# Mutations in a minibinder against a bacterial methyltransferase domain-containing protein

Target sequence: MCTGDVRDYYDTRAPEYDEWYLGLGKFAQRVRPGWDEDLQALEHAIAALPPAKTLDLACGTGYLTRHLRGAITGLDQSERMLAIAAGRIAEARARFVQGDALAAPFPDGSFERVFSGHFYGHLDPAQRARFVAQARRLAPELVVVDSAVRADHDREECQQRVLNDRSSFRVYKRFFDAHELAEELGGGTVLHEGPWFVMAAS

Starting binder: MLTNNQKERIIMKEFKKEAEKKIKSFDDLVKIVKKLLKEGKIPKPTKDVFSLMAAVAKILFGKIEFDPDDPEYKEIVKD

Folding the sequences together gives this model.
């Protein structure tokens, strides 16, 4: 069964979450050819987005959020993730709100852009439909970053994740072809297509 | 020359080693970073990377009262 308390997982993972991006901790021993180059290219693609009033749904530690230009509101269920994001990104640039990324507490049309990184791939089909519908209600532009499908794993997995404190969680993860992601968002545009990361907008 | 991601990786790797001794104040964090800089083990952190270290330390070890106006802090970070 690939379910669990997602909030507990991310609260526990928060102080080690960026080790995934940085290749530290348990990720230091993984062979990830081209990871740094692809991450840098992804970060450049995010920074190339025109400045906009952006809602970052499930913003996590703000690792990708920090590259957005314009005013930022970050939403996440994990107070620990938000504490890290607030430490990373200057208060003049961003505010952070605790809440459910699938039930964001904002009026229709409140933002120019919805952005979300590495969240969409953890959703089941009904949740993905709800995510897209909510994003369109909140803003005219939706941008999603997620993990690229690769030959060395299934397109969908139930992953066992063991954290530094030895706690264990089962986490659903889907990987994406960039063009399939763009179609799911509403027939938009591929903004980044790398070996590890994909980014699409609608 | 090191990219920003490579610099952050080096800093966070060395910080994790030093954090074994528990960090209970902003002054403790500043001292750790000064030591690592003096030993040549890390490049000078940006304000964002330092704030990341502070946030992680607060979660792991308790309340850290961040003082952005501390002159020793200002000497050890870059814009």
């Amino acid at each position: 069964m690939c379910t669990g308390d997602v909030r507990d997982y991310y609260d526990t993972r928060a102080p080690e979450y960026d080790e995934w991006y940085l290749g530290l901790g348990k990720f230091a021993q993984r062979v990830r050819p081209g990871w740094d180059e692809d991450l840098q290219a992804l970060e450049h693609a995010i920074a190339a987005l025109p400045p906009a009033k952006t809602l970052d749904l499930a913003c996590g530690t703000g690792y990708l959020t920090r590259h957005l230009r314009g005013a930022i509101t970050g939403l996440d269920q994990s107070e620990r993730m938000l504490a890290i994001a607030a430490g990373r990104i200057a208060e003049a640039r961003a505010r952070f709100v605790q809440g459910d990324a699938l039930a964001a507490p904002f009026p229709d049309g409140s933002f120019e852009r919805v952005f979300s990184g590495h969240f969409y791939g953890h959703l089941d089909p009904a949740q993905r439909a709800r995510f897209v519908a909510q994003a369109r209600r909140l803003a005219p532009e939706l941008v999603v970053v997620d993990s690229a499908v690769r030959a060395d794993h299934d397109r969908e997995e139930c992953q066992q994740r063991v954290l530094n404190d030895r706690s264990s969680f089962r986490v659903y993860k889907r990987f994406f072809d960039a063009h399939e992601l763009a179609e799911e968002l509403g027939g938009g545009t591929v903004l980044h297509e790398g070996p590890w990361f994909v980014m699409a907008a609608s | 020359m090191l990219t920003n991601n490579q610099k952050e990786r080096i800093i966070m790797k060395e910080f994790k080693k030093e954090a074994e001794k528990k960090i209970k104040s902003f002054d403790d964090l500043v001292k750790i970073v000064k030591k690592l800089l003096k030993e040549g083990k890390i490049p000078k952190p940006t304000k964002d990377v330092f704030s990341l270290m502070a946030a992680v330390a607060k979660i792991l070890f308790g309340k850290i009262e961040f003082d952005p106006d501390d002159p020793e802090y200002k000497e050890i970070v870059k814009d």

All structures and binding changes described here were computed, not observed.

## The glutamate 8 site and helix 3

Candidate 1 changed binder glutamate 8 to leucine and alanine 55 to tyrosine. Glu8, in helix 1, had formed salt bridges with target Arg66 and Arg88 and lain near Leu22 and Asp18; Ala55, in helix 3, had rested on target Ile84. The predicted effect was strongly negative, and no reliable complex emerged. Lost charge pairing or crowding by tyrosine could be responsible.

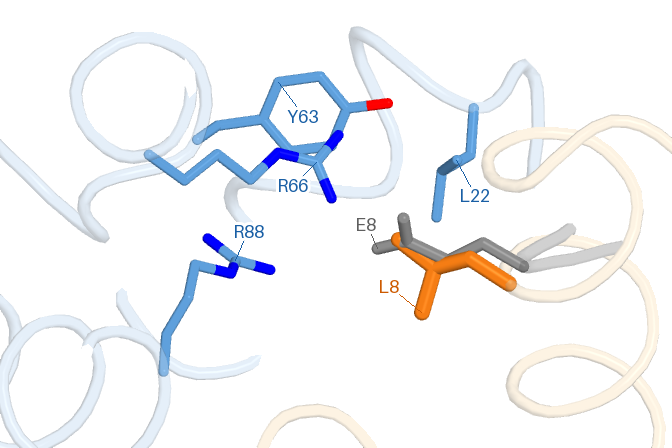
Glutamate 8 to leucine beside target Leu22, Tyr63, Arg66 and Arg88, with the old side chain gray, the new one orange and target residues blue. Each close-up shows one of several predicted models, with close polar atoms joined by dashes; only those that persist from model to model count as bonds in the text.

Candidate 2 changed binder isoleucine 59 to lysine and leucine 60 to isoleucine. Both had touched target Pro15, and Ile59 also Arg80 and Ile84. By the model, binding became far less likely, with no dependable pose. Lysine probably suited neither the nonpolar patch nor the positive Arg80.

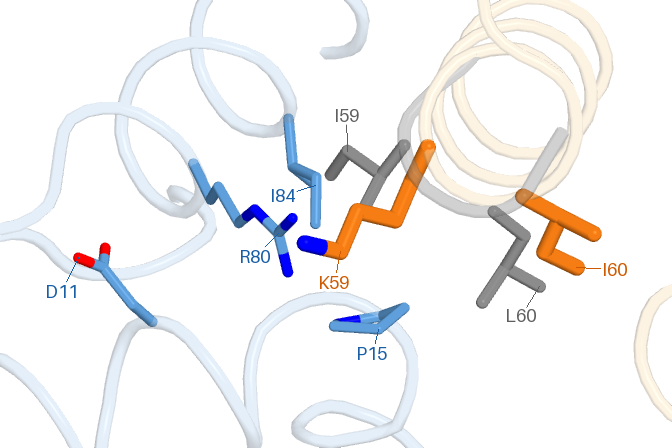
Isoleucine 59 to lysine and leucine 60 to isoleucine, overlaid on the parent pose near target Pro15, Arg80 and Ile84.

In candidate 3, binder lysine 16, salt-bridged to target Glu19, and serine 51, lying against target Gly87, each went to alanine. A large drop in affinity was expected, and the binder's placement became uncertain. Two polar groups were removed together, so neither could be singled out.

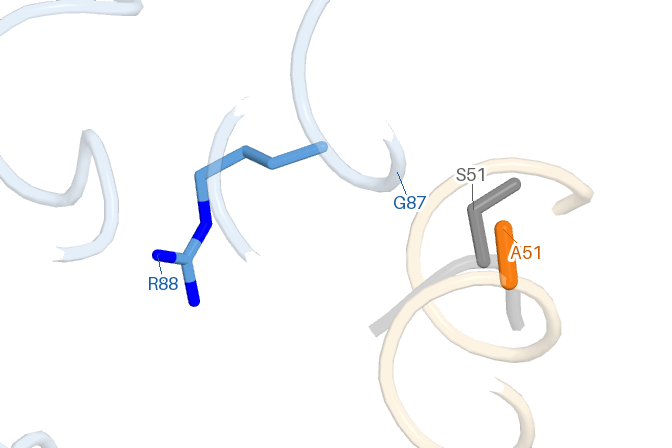
Serine 51 to alanine beside target Gly87 and Arg88.

Candidate 4 took binder leucine 52, which lay along target Arg88, to tyrosine, and isoleucine 59, at the Pro15 patch, to tryptophan. The predicted effect was sharply negative. No trustworthy pose was found, perhaps because the rings were too bulky for this face of helix 3.

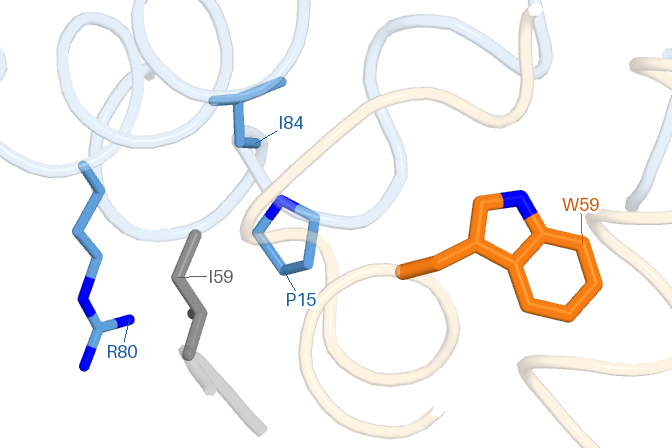
Isoleucine 59 to tryptophan, overlaid on the parent pose near target Pro15, Arg80 and Ile84.

Candidate 5 changed the binder's arginine-paired glutamate 8 to glutamine, and aspartate 48, which grazed target Gly87 and Arg88, to histidine. The model rated it much less likely to bind and could not place it reliably. Glutamine retains glutamate's shape, suggesting that charge mattered, although both mutations removed an acid near Arg88.

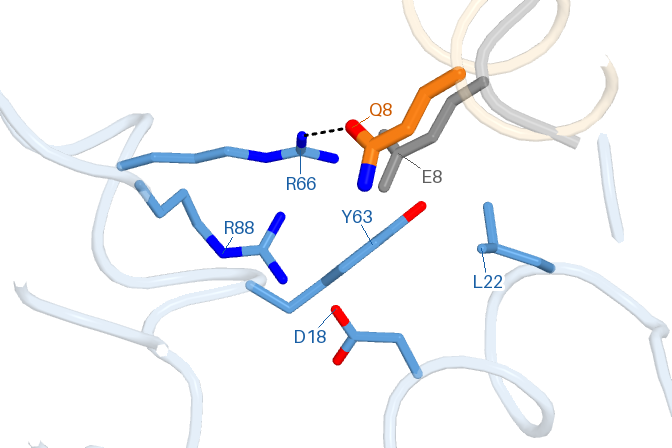
Glutamate 8 to glutamine among target Asp18, Leu22, Tyr63, Arg66 and Arg88.

## The binder's N-terminal end and the surface around target Ile84

Candidate 6 changed binder methionine 1, which had no stable target contact, to glycine, and valine 56, just brushing target Pro15, to phenylalanine. It was expected to reduce affinity and gave no clear binding geometry. The ring may have crowded the space near Pro15.

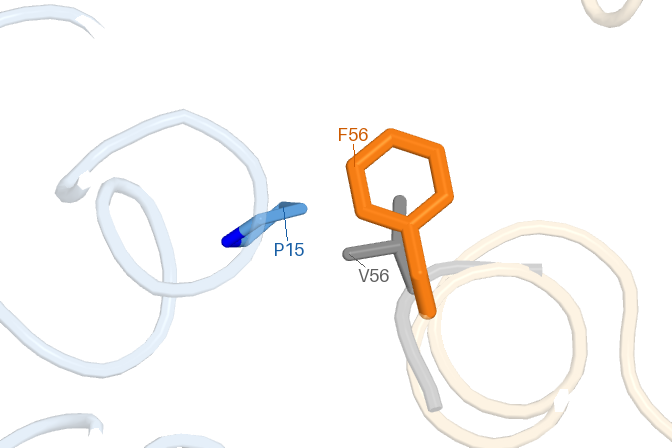
Valine 56 to phenylalanine next to target Pro15.

Candidate 7 changed binder glutamate 8 to tryptophan and leucine 52 to glycine; both had contacted target Arg88. Binding was far less likely by the model, and the pose was unresolved. Besides stripping Arg88 of two partners, the pair introduced a glycine that may have loosened helix 3.

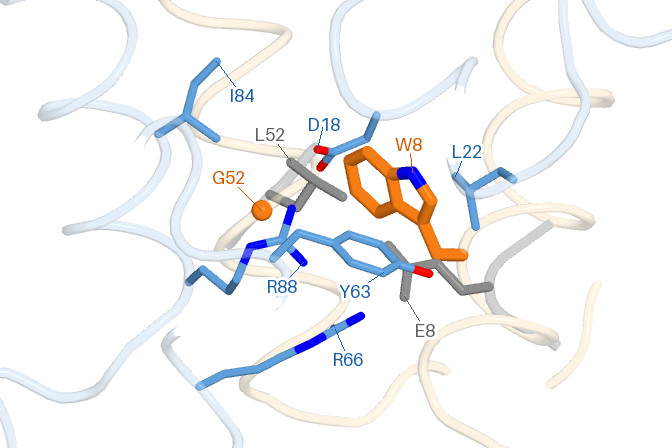
Glutamate 8 to tryptophan and leucine 52 to glycine, overlaid on the parent pose near target Leu22, Arg66, Ile84 and Arg88.

Candidate 8 took binder alanine 55 to proline and leucine 60 to glutamate, at contacts with target Ile84 and Pro15, respectively. A strongly negative effect was predicted, without a credible complex. Proline tends to break helices, and glutamate probably matched the nonpolar Pro15 poorly.

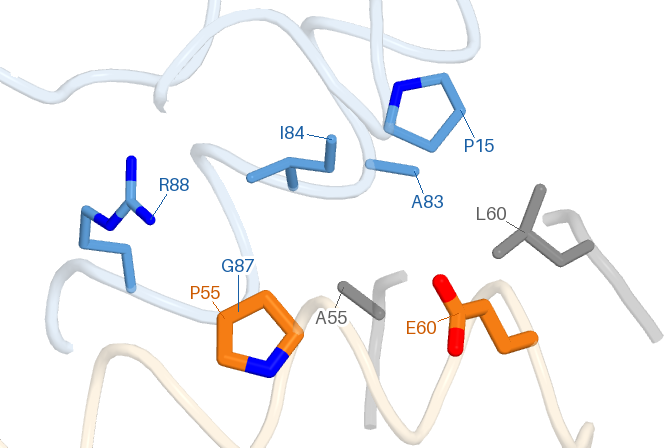
Alanine 55 to proline and leucine 60 to glutamate near target Pro15, Ala83 and Ile84.

Candidate 9 changed binder glutamate 8, the partner of target Arg66 and Arg88, to phenylalanine, and arginine 9 to lysine. Arg9 had paired with target Asp36, touched Leu22 and Leu24, and hydrogen-bonded to the Leu22 backbone. Expected affinity fell steeply, and no reliable pose remained. Since lysine preserves the positive charge, losing Glu8 seemed the likelier cause.

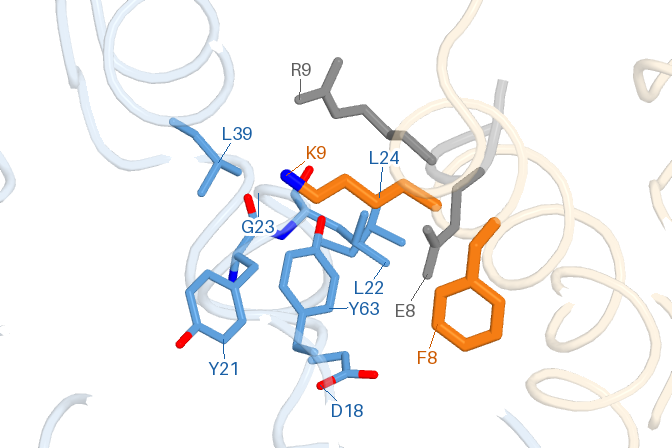
Glutamate 8 to phenylalanine and arginine 9 to lysine, overlaid on the parent pose near target Asp18, Leu22, Leu24 and Tyr63.

## Contacts with target Gly87, Glu19 and Leu22

Candidate 10 changed binder serine 51, against target Gly87, to phenylalanine, and isoleucine 59, against Pro15, Arg80 and Ile84, to aspartate. The predicted effect was negative. Phe51 still touched Gly87, Asp59 formed a salt bridge with Arg80, and the binder's N-terminal end gained contacts with target Asp36, Leu39 and Gln40. These apparently did not offset the loss of nonpolar packing by binder residues 59 and 60, or of Glu8's bridge to target Arg88.

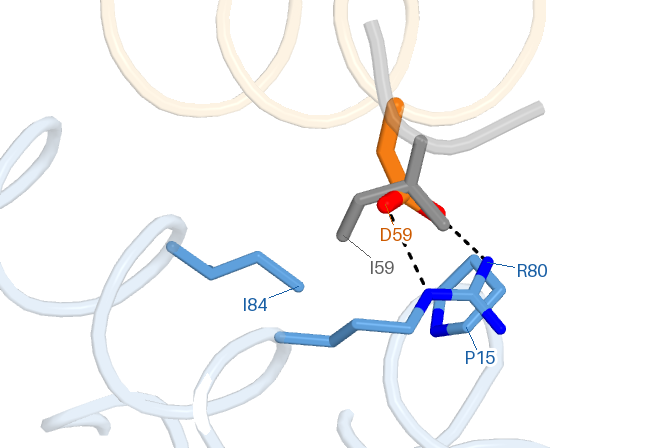
Isoleucine 59 to aspartate beside target Pro15, Arg80 and Ile84.

Candidate 11 changed binder methionine 12, which rested on target Leu22, to tyrosine, and aspartate 48, at the fringe of Gly87 and Arg88, to glutamate. It was expected to enhance affinity and became the parent sequence. Tyr12 hydrogen-bonded to target Glu19 and lay against Glu19 and Leu24, while Glu48 remained peripheral. A ring bearing a hydroxyl plausibly suited this mixed surface, though tyrosine was not tested alone.

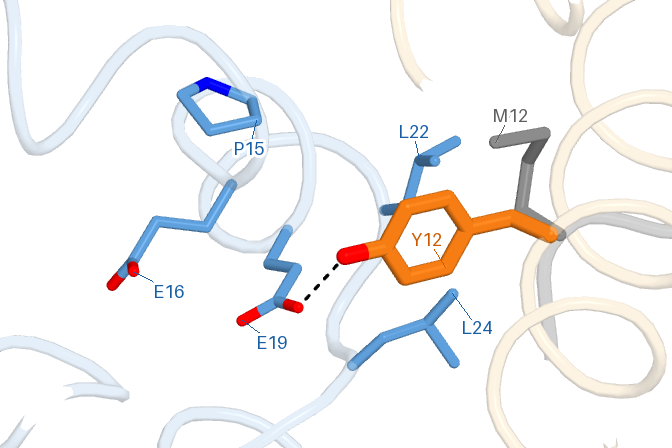
Methionine 12 to tyrosine among target Pro15, Glu16, Glu19, Leu22 and Leu24.

Candidate 12 returned binder glutamate 48, still marginal, to aspartate and changed serine 51 to valine. In the new parent, Ser51 had hydrogen-bonded to the backbone of target Gly87. The model judged binding less likely. Neither new residue kept a stable contact, and binder Val56 left target Ile84, although Glu8 gained a hydrogen bond to target Tyr63. Valine's lack of a hydroxyl may have contributed.

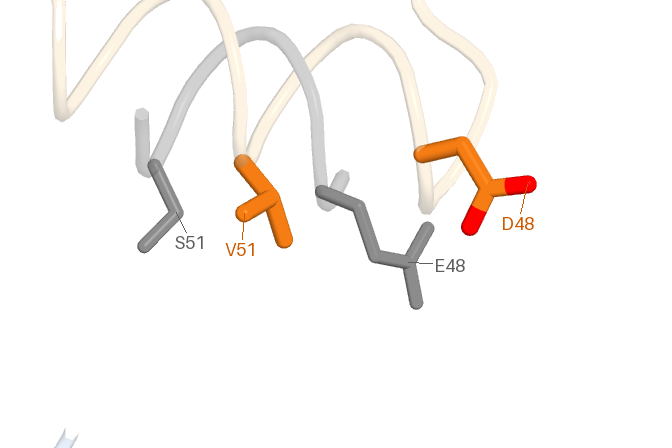
Serine 51 to valine and glutamate 48 to aspartate, with the parent overlaid on the new pose and no target residue near enough to draw.

## The target's Pro15 region and the binder's periphery

Candidate 13 changed binder alanine 55, lightly touching target Ala83 and Ile84, to aspartate, and valine 56, seated on Pro15 and Ile84, to threonine. The predicted effect was heavily negative, leaving the pose undefined. Polar groups were probably costly to bury here.

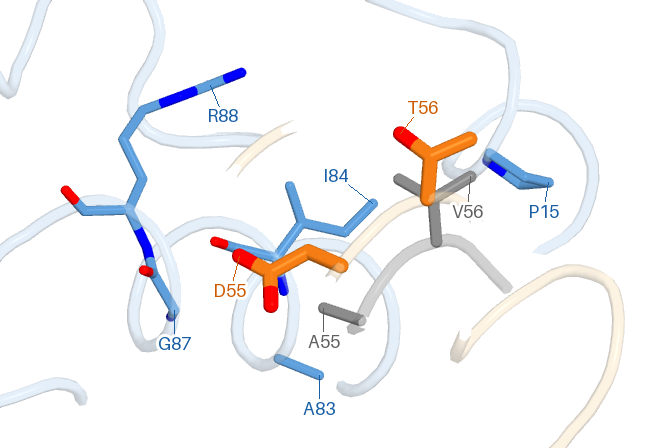
Alanine 55 to aspartate and valine 56 to threonine near target Pro15, Ala83 and Ile84.

Candidate 14 changed binder isoleucine 59, on target Pro15, Arg80 and Ile84, to valine, and lysine 78, a loop residue without lasting contacts, to glutamate. The predicted effect was positive, and both mutations entered the parent sequence. Val59 kept all three contacts and added a backbone hydrogen bond to Arg80. Glu78 stayed free, and binder Ser51 no longer packed against target Gly87. The smaller nonpolar side chain may have seated better, but the mutations were not separated.

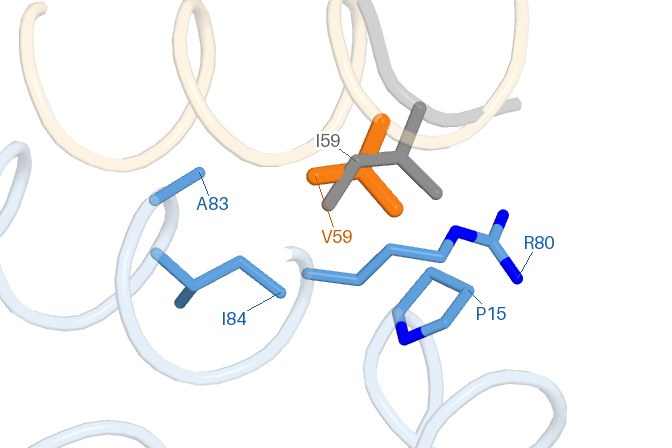
Isoleucine 59 to valine among target Pro15, Arg80, Ala83 and Ile84.

Candidate 15 changed binder arginine 9 to lysine and lysine 16 to glutamate. Arg9 had touched target Leu22 and bonded to its backbone; Lys16 had paired with target Glu19 and bonded to the Pro15 backbone. The predicted effect was neutral, so the parent was retained. Lys9 preserved the Leu22 interactions and reached Leu24, while Glu16 lay against the like-charged Glu19. The Lys16 salt bridge thus appeared dispensable here, unless Lys9 compensated.

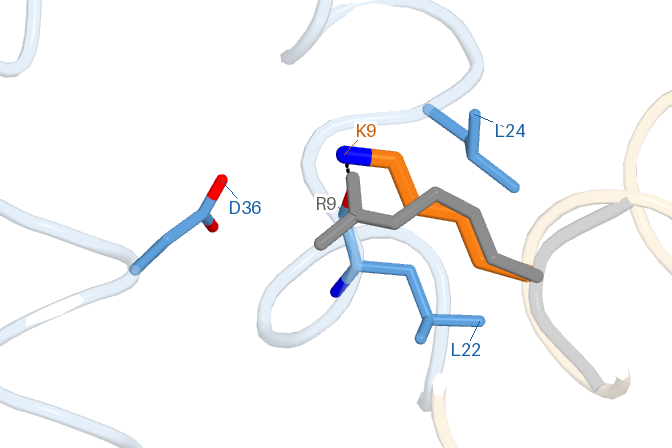
Arginine 9 to lysine beside target Leu22, Leu24 and Asp36.

Candidate 16 changed binder lysine 22, in a loop, to glutamate, and lysine 58, in helix 3, to asparagine. Neither had held a target contact. By the model, it was more likely to bind, and both mutations were kept. The new residues also made no stable contact. Binder Glu8 was no longer close to the like-charged target Asp18, and Tyr12 stopped packing on target Glu19. The contacts did not clearly explain the gain.

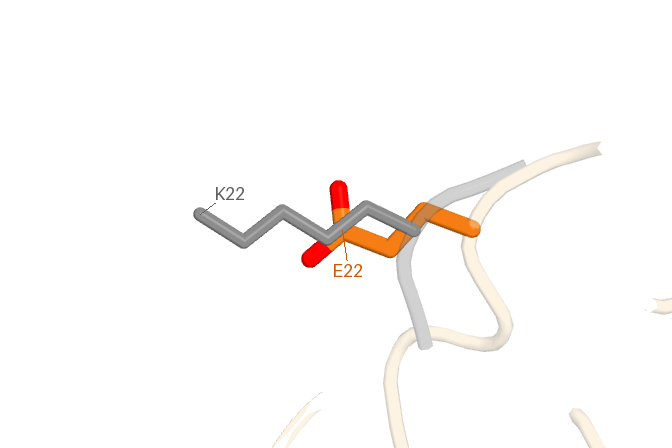
Lysine 22 to glutamate in the binder, with no target residue near enough to draw.

## The interface as a whole

Candidate 16 was the best design, with a confidently modelled interface and far stronger predicted binding than the start. It carried Tyr12, Glu22, Glu48, Asn58, Val59 and Glu78.

Final binder: MLTNNQKERIIYKEFKKEAEKEIKSFDDLVKIVKKLLKEGKIPKPTKEVFSLMAAVANVLFGKIEFDPDDPEYKEIVED

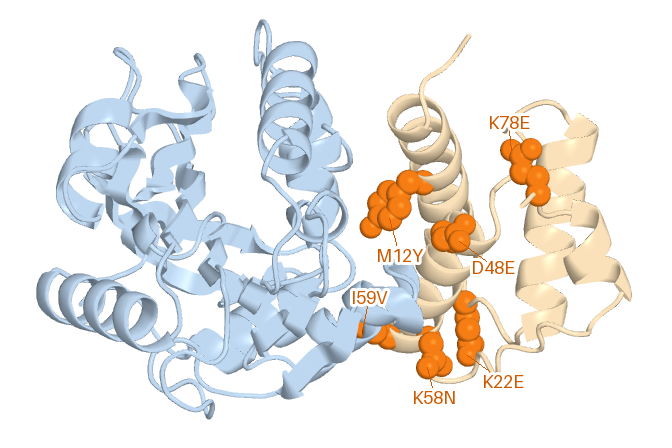
The final complex, with the target pale blue, the binder pale orange and side chains differing from the start as orange spheres.

On helix 1, the predictions favored glutamate at binder position 8, paired with target Arg66 and Arg88. Every candidate replacing it fared far worse, though each carried a second mutation. They also favored tyrosine at 12, which finally lay on target Leu22 and Leu24 and hydrogen-bonded to the Pro15 backbone, and accepted arginine or lysine at 9. Binder Asn5, Lys13 and Lys16 added contacts with target Glu43, Leu24 and Glu19, respectively, although the charge at 16 appeared negotiable.

On helix 3, the predictions favored serine at 51, bonding to the target's Gly87 backbone, leucine at 52 against Arg88, and a small alanine at 55. Aliphatic Val56, Val59 and Leu60 covered the target patch formed by Pro15, Arg80 and Ile84. The model disfavored candidates that put aromatic rings, charged or polar groups, or helix-breaking residues on the face formed by positions 52, 55, 56, 59 and 60, even when a new salt bridge resulted.